# Mutations in an antibody Fv against a Treponema DUF1667 protein

The target is a DUF1667 domain-containing protein from Treponema, and the sequence used here may cover just one domain of it.

Target sequence: METKSLICTACPRGCRLSVKIENENISVSGNKCPKGLSYGKTEAVCPMRILTSTIASSVEGFPRLPVKTSVEVPLKNFSEYMHLIRKLKADSSKMPGDIIVKNFAESGADLIAAGGSL

The binding site is a helical stretch and the loops beside it. The binder is an antibody Fv of 236 residues.

Starting design: VH: QVQLQQSGPRLVRPSQTLSLTCAISGDSTSSKVTFVSWIRQSPSRGLEWLGRTSSDKTWQNDYAVSVKSRITVNPDTSRNQFTLQLNSVTPEDTALYYCARDGDYNNPTHDEFGYWGQGTLVTVSS VL: QSALTQPASVSGSPGQSITISCTGTSSDVGDLDLVSWYQQHPDKAPKVLLYEVSKRPSGVSSRFSGSKSGNTASLTISGLQAEDQADYHCSSENSSFTIVFGGGTKLTVL

Modelled complex:
């Protein structure tokens, strides 16, 4: 059994949430709107975020290429993901949305260019 | 089933270049990036990782600091082969040399060596 | 000098459990979960037992388990068998993209 306390960021009110986890049952209290309920359930189990970063680039005039994951990925894995990202280098010009690595780190998300080096 | 077959000379003179080849068979090269490292073993230093390359130029090569100035590891994806070149060798480079490939555990990091070559004992001597 | 410290030897009797430690710095071991363990019989190439601290490849016995706390990783072998007599190596990828090995541990099954 586990209880977590967190601040809801789903709306400007900033409600303090209490999330109780008993086996597979998740209950949220302290929310003042439906968005707080959904936020509390997701955040307590496995927080998901879009990862954004830069990679090395060999394109003249653009030493760094901005990148992001195509969908949200587990926040708990960000240290591993950042380690891998530091191993990458773009060897050609990229446009926003271009895939850098498909199924990045077996996350189900692609690592894509977030900006171009047009 | 994946197999790694090594080839190359067993005797190299000091100051020359050590060159080894690792050929991979029984592997699908369709959509997966292949990562290959070279690792050597000696009684005095044990296992020592030398460097890593991949079949996809998006991934940078990495080299051990101790050999970084003298080493090149390259893919030959048209032949599913990988090479090690170590320049300016000395007797301290005498070792059993292995190539190793990532284990196909659905992790592109390849920080584990799931498949190993048979090893090549290289002696550096006049 | 090995970057990771392992005991030079350990021993155990059949059926017992033993644990082999692997200690390094925070940058070599502690900061990431990229520790692997290898078994090596005489005149053979190493064989992976564990990767990413505790993950076990298909075909590796569940008698082999791994953990990490702080800067020390551990390999535990339960239900020792005669064929477990071998050298055991730990490795870790560090934050500088290099892989470092321990000095190896000789396991004797008495």
């Amino acid at each position: 059994m586990e209880t977590k306390s967190l601040i809801c960021t789903a709306c400007p009110r900033g409600c303090r949430l209490s999330v109780k986890i008993e086996n597979e049952n998740i209950s949220v209290s302290g929310n003042k709107c439906p968005k707080g309920l959904s936020y509390g359930k997701t955040e307590a189990v496995c927080p998901m975020r879009i990862l954004t970063s830069t990679i090395a680039s060999s394109v003249e005039g653009f030493p760094r290429l901005p990148v992001k994951t195509s969908v949200e990925v587990p926040l708990k894995n960000f240290s591993e993901y950042m380690h891998l990202i530091r191993k990458l280098k773009a060897d050609s010009s990229k446009m926003p949305g271009d895939i850098i690595v498909k199924n990045f780190a077996e996350s189900g998300a692609d690592l894509i260019a977030a900006g171009g080096s047009l | 089933q994946v197999q790694l077959q090594q080839s190359g000379p067993r005797l190299v003179r000091p100051s020359q270049t050590l060159s080894l080849t690792c050929a991979i068979s029984g592997d699908s090269t369709s959509s997966k990036v292949t990562f290959v490292s070279w690792i050597r073993q000696s009684p005095s230093r044990g296992l020592e990782w030398l460097g890593r390359t991949s079949s996809d130029k998006t991934w940078q090569n990495d080299y051990a600091v101790s050999v970084k100035s003298r080493i090149t590891v390259n893919p030959d994806t048209s032949r599913n082969q990988f090479t090690l070149q170590l320049n300016s060798v000395t007797p301290e480079d005498t070792a059993l040399y292995y190539c190793a490939r990532d284990g196909d555990y659905n992790n592109p990091t390849h920080d584990e060596f799931g498949y190993w070559g048979q090893g090549t004992l290289v002696t550096v001597s006049s | 000098q090995s970057a990771l410290t392992q005991p030079a030897s350990v021993s155990g009797s059949p059926g017992q459990s033993i644990t082999i430690s692997c200690t390094g710095t925070s940058s070599d071991v502690g900061d990431l979960d990229l520790v692997s363990w290898y078994q090596q019989h005489p005149d053979k190439a190493p064989k992976v037992l564990l990767y990413e601290v505790s993950k076990r490849p298909s075909g590796v016995s569940s008698r082999f388990s791994g953990s990490k706390s702080g800067n020390t990783a551990s390999l535990t072998i339960s239900g020792l068998q005669a064929e477990d007599q071998a050298d055991y190596h730990c490795s870790s990828e560090n934050s500088s993209f290099t892989i470092v090995f321990g000095g190896g541990t000789k396991l004797t099954v008495l």

The target's helix presents Ser79, Glu80, His83, Leu84, Arg86 and Lys87, while its loops contribute Leu88, Lys89, Val101, Ala105 and Glu106. Target residues carry no prefix, and binder residues take H: for the heavy chain or L: for the light chain. Numbering is sequential along each chain and follows no antibody scheme. All structures and binding changes here are computed, not measured.

## H:N107V

In the starting design, H:Asn107 of CDR-H3 only grazes Glu80 and Glu106. Replacing it with valine is predicted to diminish binding. No reliable pose emerges, so the reason is uncertain, though a nonpolar side chain may be a poor neighbor for two carboxylates.

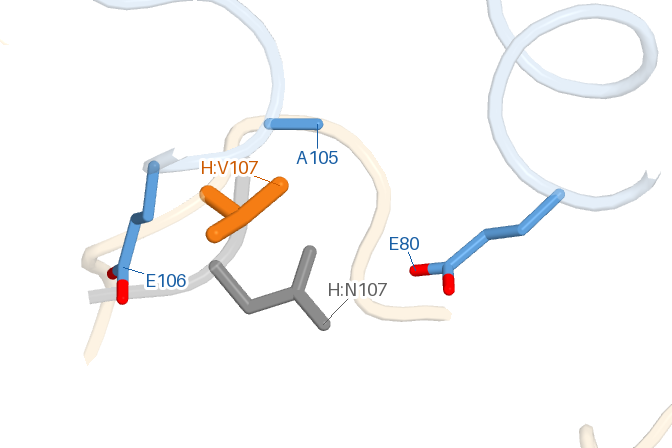
H:N107V near Glu80, Ala105 and Glu106, with the old side chain in gray, the new one in orange and target residues in blue. Dashes in these pictures mark polar contacts in a single prediction; only those that persist from model to model count as bonds in the text.

## H:P108A

H:Pro108, also in CDR-H3, rests against Ala105. With alanine here, the design comes out ahead in the prediction and becomes the running best.

Alanine keeps the Ala105 contact. Elsewhere, H:Thr58 gains packing against Leu88, while H:Asp111 loses its salt bridge to Lys87. Removing the rigid proline ring may let the interface settle more comfortably.

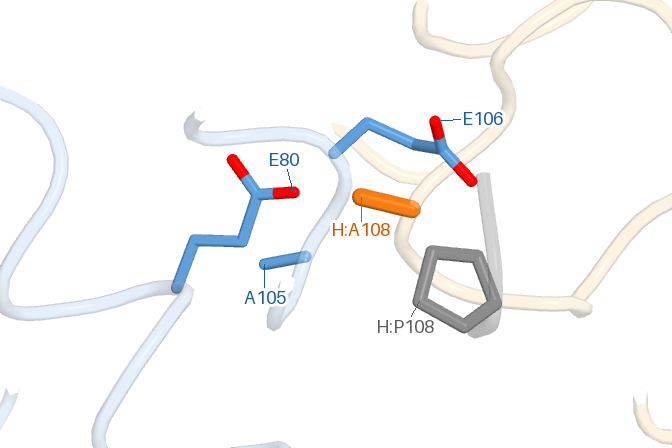
H:P108A with Glu80, Ala105 and Glu106.

## L:E93R

L:Glu93 of CDR-L3 lies against His83, hydrogen-bonds to it and forms a salt bridge with Lys87. Arginine in its place is predicted to destabilize the complex severely. The variant cannot be placed with confidence, but reversing the charge probably turns attraction to Lys87 into repulsion.

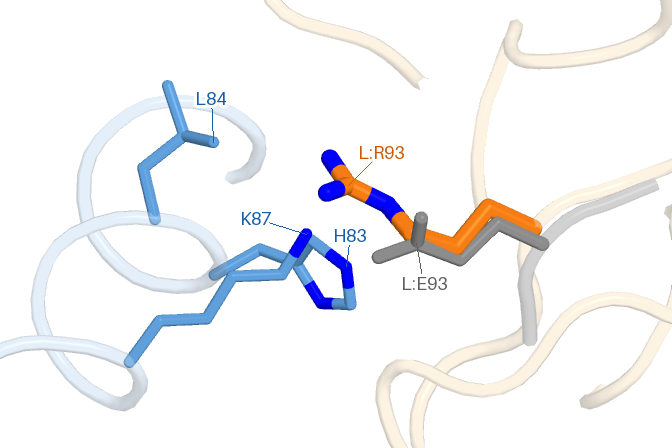
L:E93R laid onto the earlier design's pose, with His83, Leu84 and Lys87.

## H:N107Y

This design puts tyrosine in place of H:Asn107, which in the running best just brushes Glu106. It is predicted to bind more weakly.

Tyrosine packs against Ala105 and Glu106, and its backbone hydrogen-bonds to Glu106, but H:Ala108 loses touch with Ala105. Taken with the valine result, this suggests that the small, polar asparagine suits the loop's shape. Added contacts at one residue can come at a neighbor's expense.

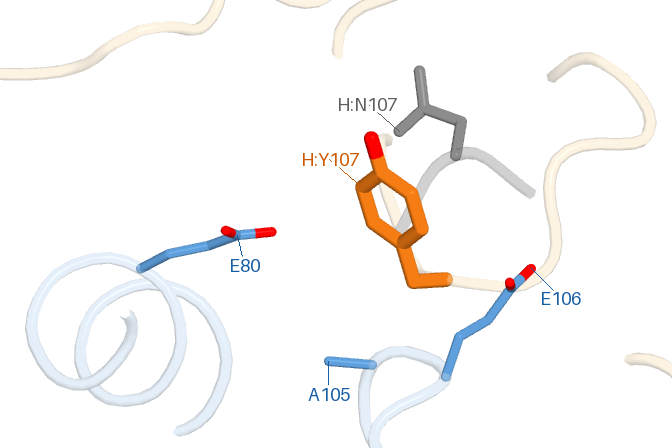
H:N107Y with Glu80, Ala105 and Glu106, the old binder laid onto the new pose.

## H:T109E

H:Thr109 of CDR-H3 sits against Glu80 and Leu84. Mutation to glutamate leaves the design far behind in the prediction, with no dependable pose. A likely cause is that a negative charge fits poorly between the acidic Glu80 and the hydrophobic Leu84.

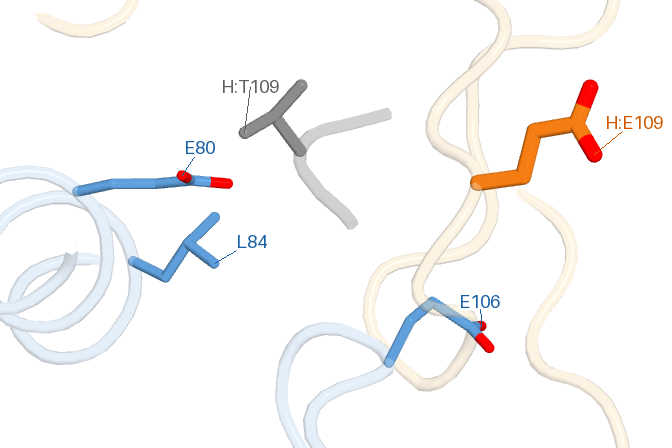
H:T109E laid onto the earlier design's pose, with Glu80, Leu84 and Glu106.

## H:R52L

H:Arg52 of CDR-H2 holds its positive charge close to that of Lys87, and leucine removes this pairing of like charges. The mutation is predicted to diminish binding sharply.

The variant's pose is uncertain, and the contacts do not explain the loss. Arginine may support the surrounding binder loops, so an apparent repulsion is not always safe to remove.

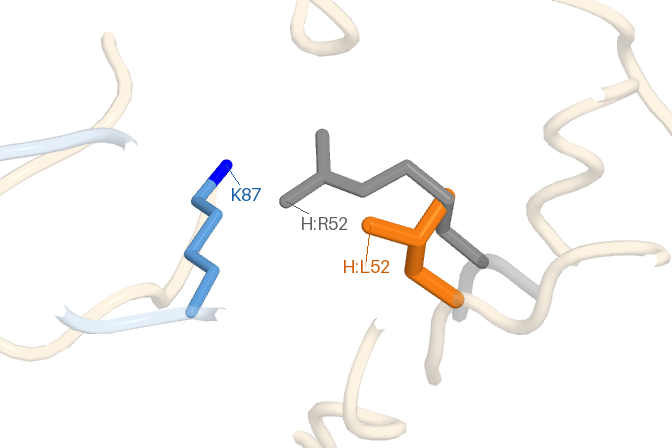
H:R52L beside Lys87.

## H:W59I

H:Trp59 of CDR-H2 spreads across Leu84, Lys87, Leu88 and Val101. Isoleucine keeps the position hydrophobic with a smaller, branched side chain. This design is predicted to bind far more weakly and yields no trustworthy pose. Covering this patch probably takes the broad indole ring, and hydrophobicity alone seems insufficient.

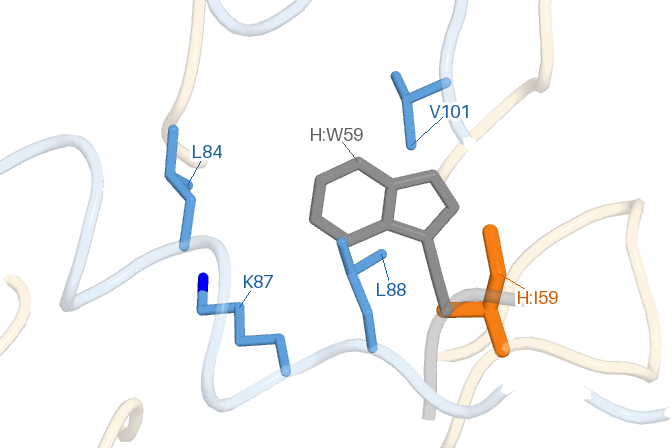
H:W59I laid onto the earlier design's pose, with Leu84, Lys87, Leu88 and Val101.

## H:N106Q

In the running best, H:Asn106 of CDR-H3 makes only glancing contact with Glu106. Glutamine, the same amide on a longer arm, is predicted to destabilize the complex.

The new residue finds no lasting partner on the target. Elsewhere, H:Lys32 gains a salt bridge to Glu106, and H:Gln60 packs against Leu88 and hydrogen-bonds to its backbone, while H:Thr58 loses its Leu88 contact. These shifts do not readily explain the result, though the extra length may disturb the loop.

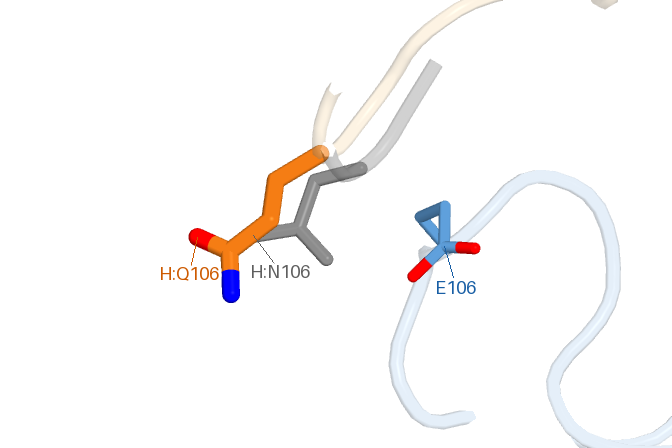
H:N106Q beside Glu106.

## H:N106R

Here H:Asn106 becomes arginine, bringing a positive charge to the position that skims Glu106. The design comes out behind in the prediction. Without a reliable pose, there is no evidence that a salt bridge forms. Both replacements tried here are longer than asparagine, which suggests a preference for a short side chain.

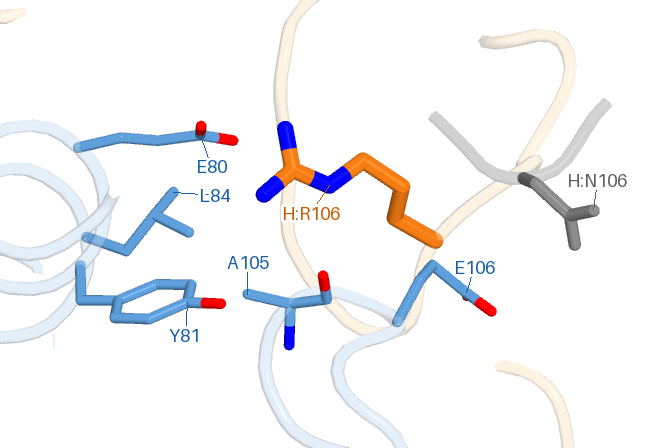
H:N106R laid onto the earlier design's pose, with Glu80, Tyr81, Leu84, Ala105 and Glu106.

## L:L32S

L:Leu32 of CDR-L1 leans on His83. Changing it to serine is predicted to diminish binding greatly. The resulting arrangement is unresolved, but the small, polar serine presumably cannot supply the surface that leucine offers the histidine ring.

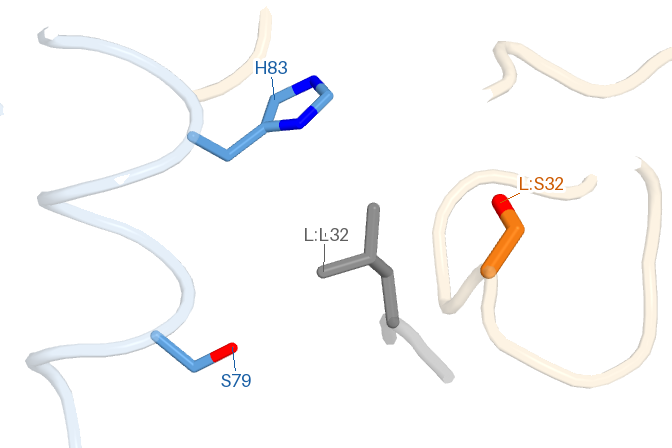
L:L32S with Ser79 and His83.

## L:E93D

Aspartate keeps the charge of L:Glu93, the partner of His83 and Lys87, on a side chain one methylene shorter. The design is predicted to bind much more weakly, and no convincing pose appears. Since arginine also fares badly here, the position seems to need both the negative charge and the reach of glutamate.

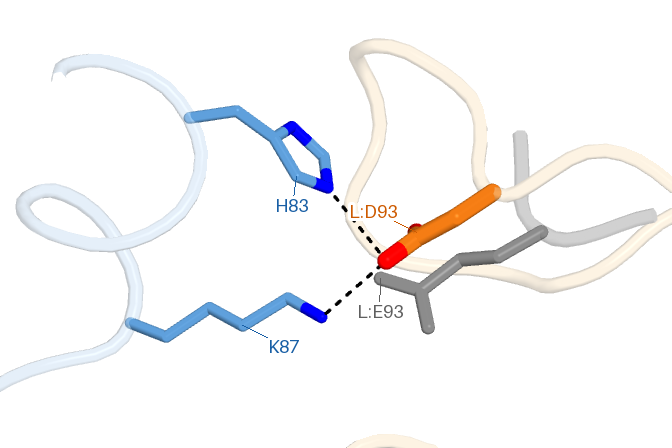
L:E93D with His83 and Lys87.

## H:W59G

Glycine removes the side chain with which H:Trp59 covers Leu84, Lys87, Leu88 and Val101. This is predicted to destabilize the complex strongly. Although the variant has no settled pose, the result agrees with isoleucine in pointing to a need for a large ring.

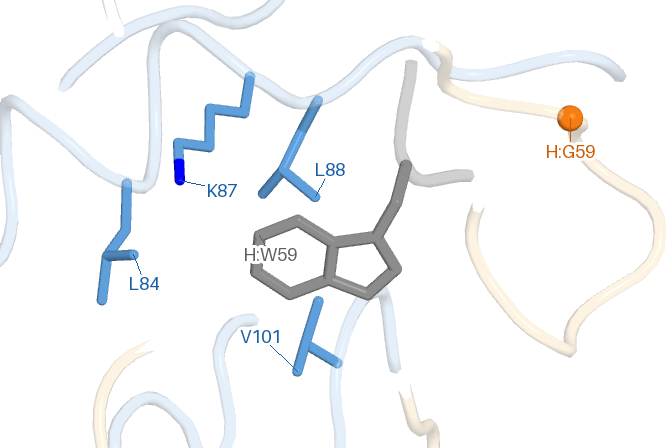
H:W59G laid onto the earlier design's pose, with Leu84, Lys87, Leu88 and Val101.

## L:F97S

L:Phe97 of CDR-L3 contacts His83, Arg86 and Lys87. Serine here is predicted to boost binding, and the mutation joins H:P108A in the running best.

Serine retains only the Lys87 contact. H:Gln60 gains packing against Leu88 and a hydrogen bond to its backbone, H:Thr58 leaves Leu88, and H:Ala108 trades Ala105 for Glu80. The phenyl ring may crowd this polar face of the helix, so that removing it lets the Fv seat better.

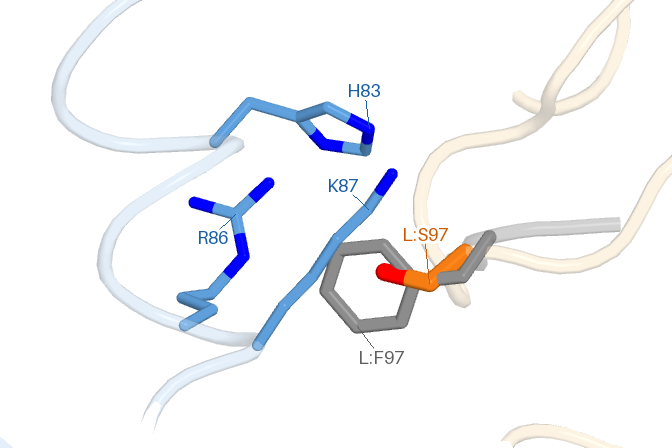
L:F97S with His83, Arg86 and Lys87.

## H:A108L

H:Ala108 now rests against Glu80. Enlarging it to leucine puts the design behind in the prediction.

Leucine contacts Leu84 instead. New hydrogen bonds also run from H:Gln60 to the backbone of Arg86, and from H:Asn106 to the backbones of Lys102 and Asn103, so the contacts alone do not account for the decline. Because alanine outranks both proline and leucine, a small residue probably fits best.

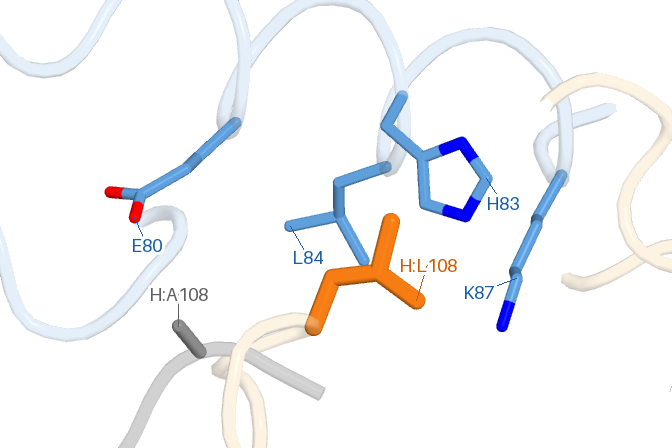
H:A108L with Glu80, His83, Leu84 and Lys87, the old binder laid onto the new pose.

## L:S97D

L:Ser97 touches Lys87, and aspartate introduces a negative charge beside this basic residue. The design is predicted to bind more weakly than the running best.

Aspartate does form salt bridges with Arg86 and Lys87. They may fail to repay the cost of stripping water from the carboxylate, especially as L:Glu93 already pairs with Lys87. Of the residues tried here, the small, neutral one fares best.

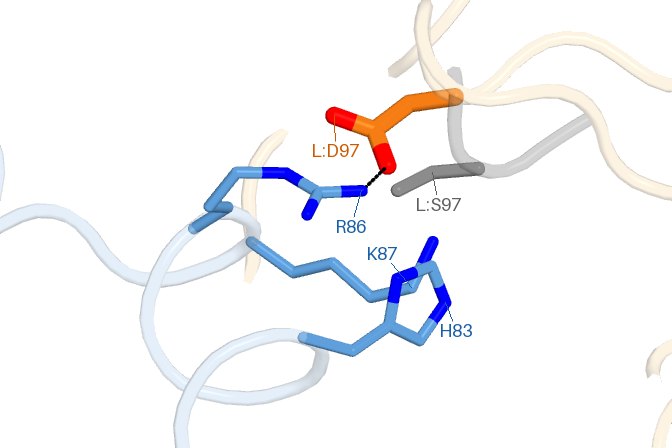
L:S97D with His83, Arg86 and Lys87.

## L:D31Y

L:Asp31 of CDR-L1 has no persistent contact with the target. With tyrosine in its place, the design is predicted to bind far more tightly and becomes the running best.

Tyrosine lies against His83 and hydrogen-bonds to both His83 and Arg86, while neighboring L:Leu32 gains contact with Ser79. The likely advantage is reach: the ring spans a gap that aspartate cannot, and its hydroxyl suits the polar residues on the other side.

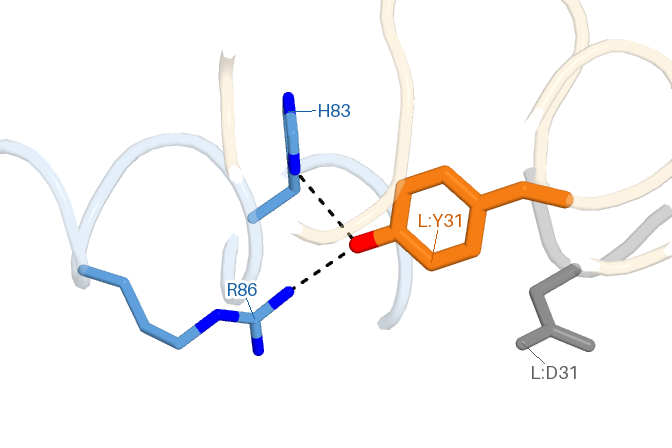
L:D31Y with His83 and Arg86.

## The design with H:P108A, L:F97S and L:D31Y

The overall best design carries these three mutations. It is predicted to bind far more tightly than the starting design, and its interface is modelled with confidence.

Final design: VH: QVQLQQSGPRLVRPSQTLSLTCAISGDSTSSKVTFVSWIRQSPSRGLEWLGRTSSDKTWQNDYAVSVKSRITVNPDTSRNQFTLQLNSVTPEDTALYYCARDGDYNNATHDEFGYWGQGTLVTVSS VL: QSALTQPASVSGSPGQSITISCTGTSSDVGYLDLVSWYQQHPDKAPKVLLYEVSKRPSGVSSRFSGSKSGNTASLTISGLQAEDQADYHCSSENSSSTIVFGGGTKLTVL

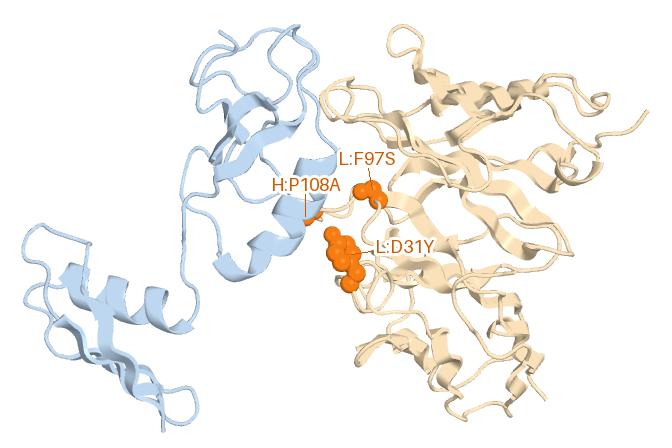
The whole final complex, with the target in pale blue, the binder in pale orange and the side chains changed by H:P108A, L:F97S and L:D31Y as orange spheres.

## What this target wants from a binder

The predictions favor an interface built around His83, Lys87 and the adjoining hydrophobic patch. At His83, they favor the ring and hydroxyl of L:Tyr31 and the nonpolar surface of L:Leu32, with L:Leu34 also in contact. L:Glu93 has the charge and length to engage both His83 and Lys87. The patch of Leu84, Leu88 and Val101 is best served by the large aromatic H:Trp59, flanked by backbone hydrogen bonds from H:Thr58 to Lys89 and from H:Gln60 to Lys87.

Around this core, the predictions favor small, neutral side chains at H:Ala108 and L:Ser97, short amides at H:Asn106 and H:Asn107, and keeping H:Arg52 despite its nearness to Lys87. They disfavor shrinking H:Trp59 or L:Leu32, shortening L:Glu93 or reversing its charge, and putting an acid in place of H:Thr109 or L:Ser97, even where it can form salt bridges.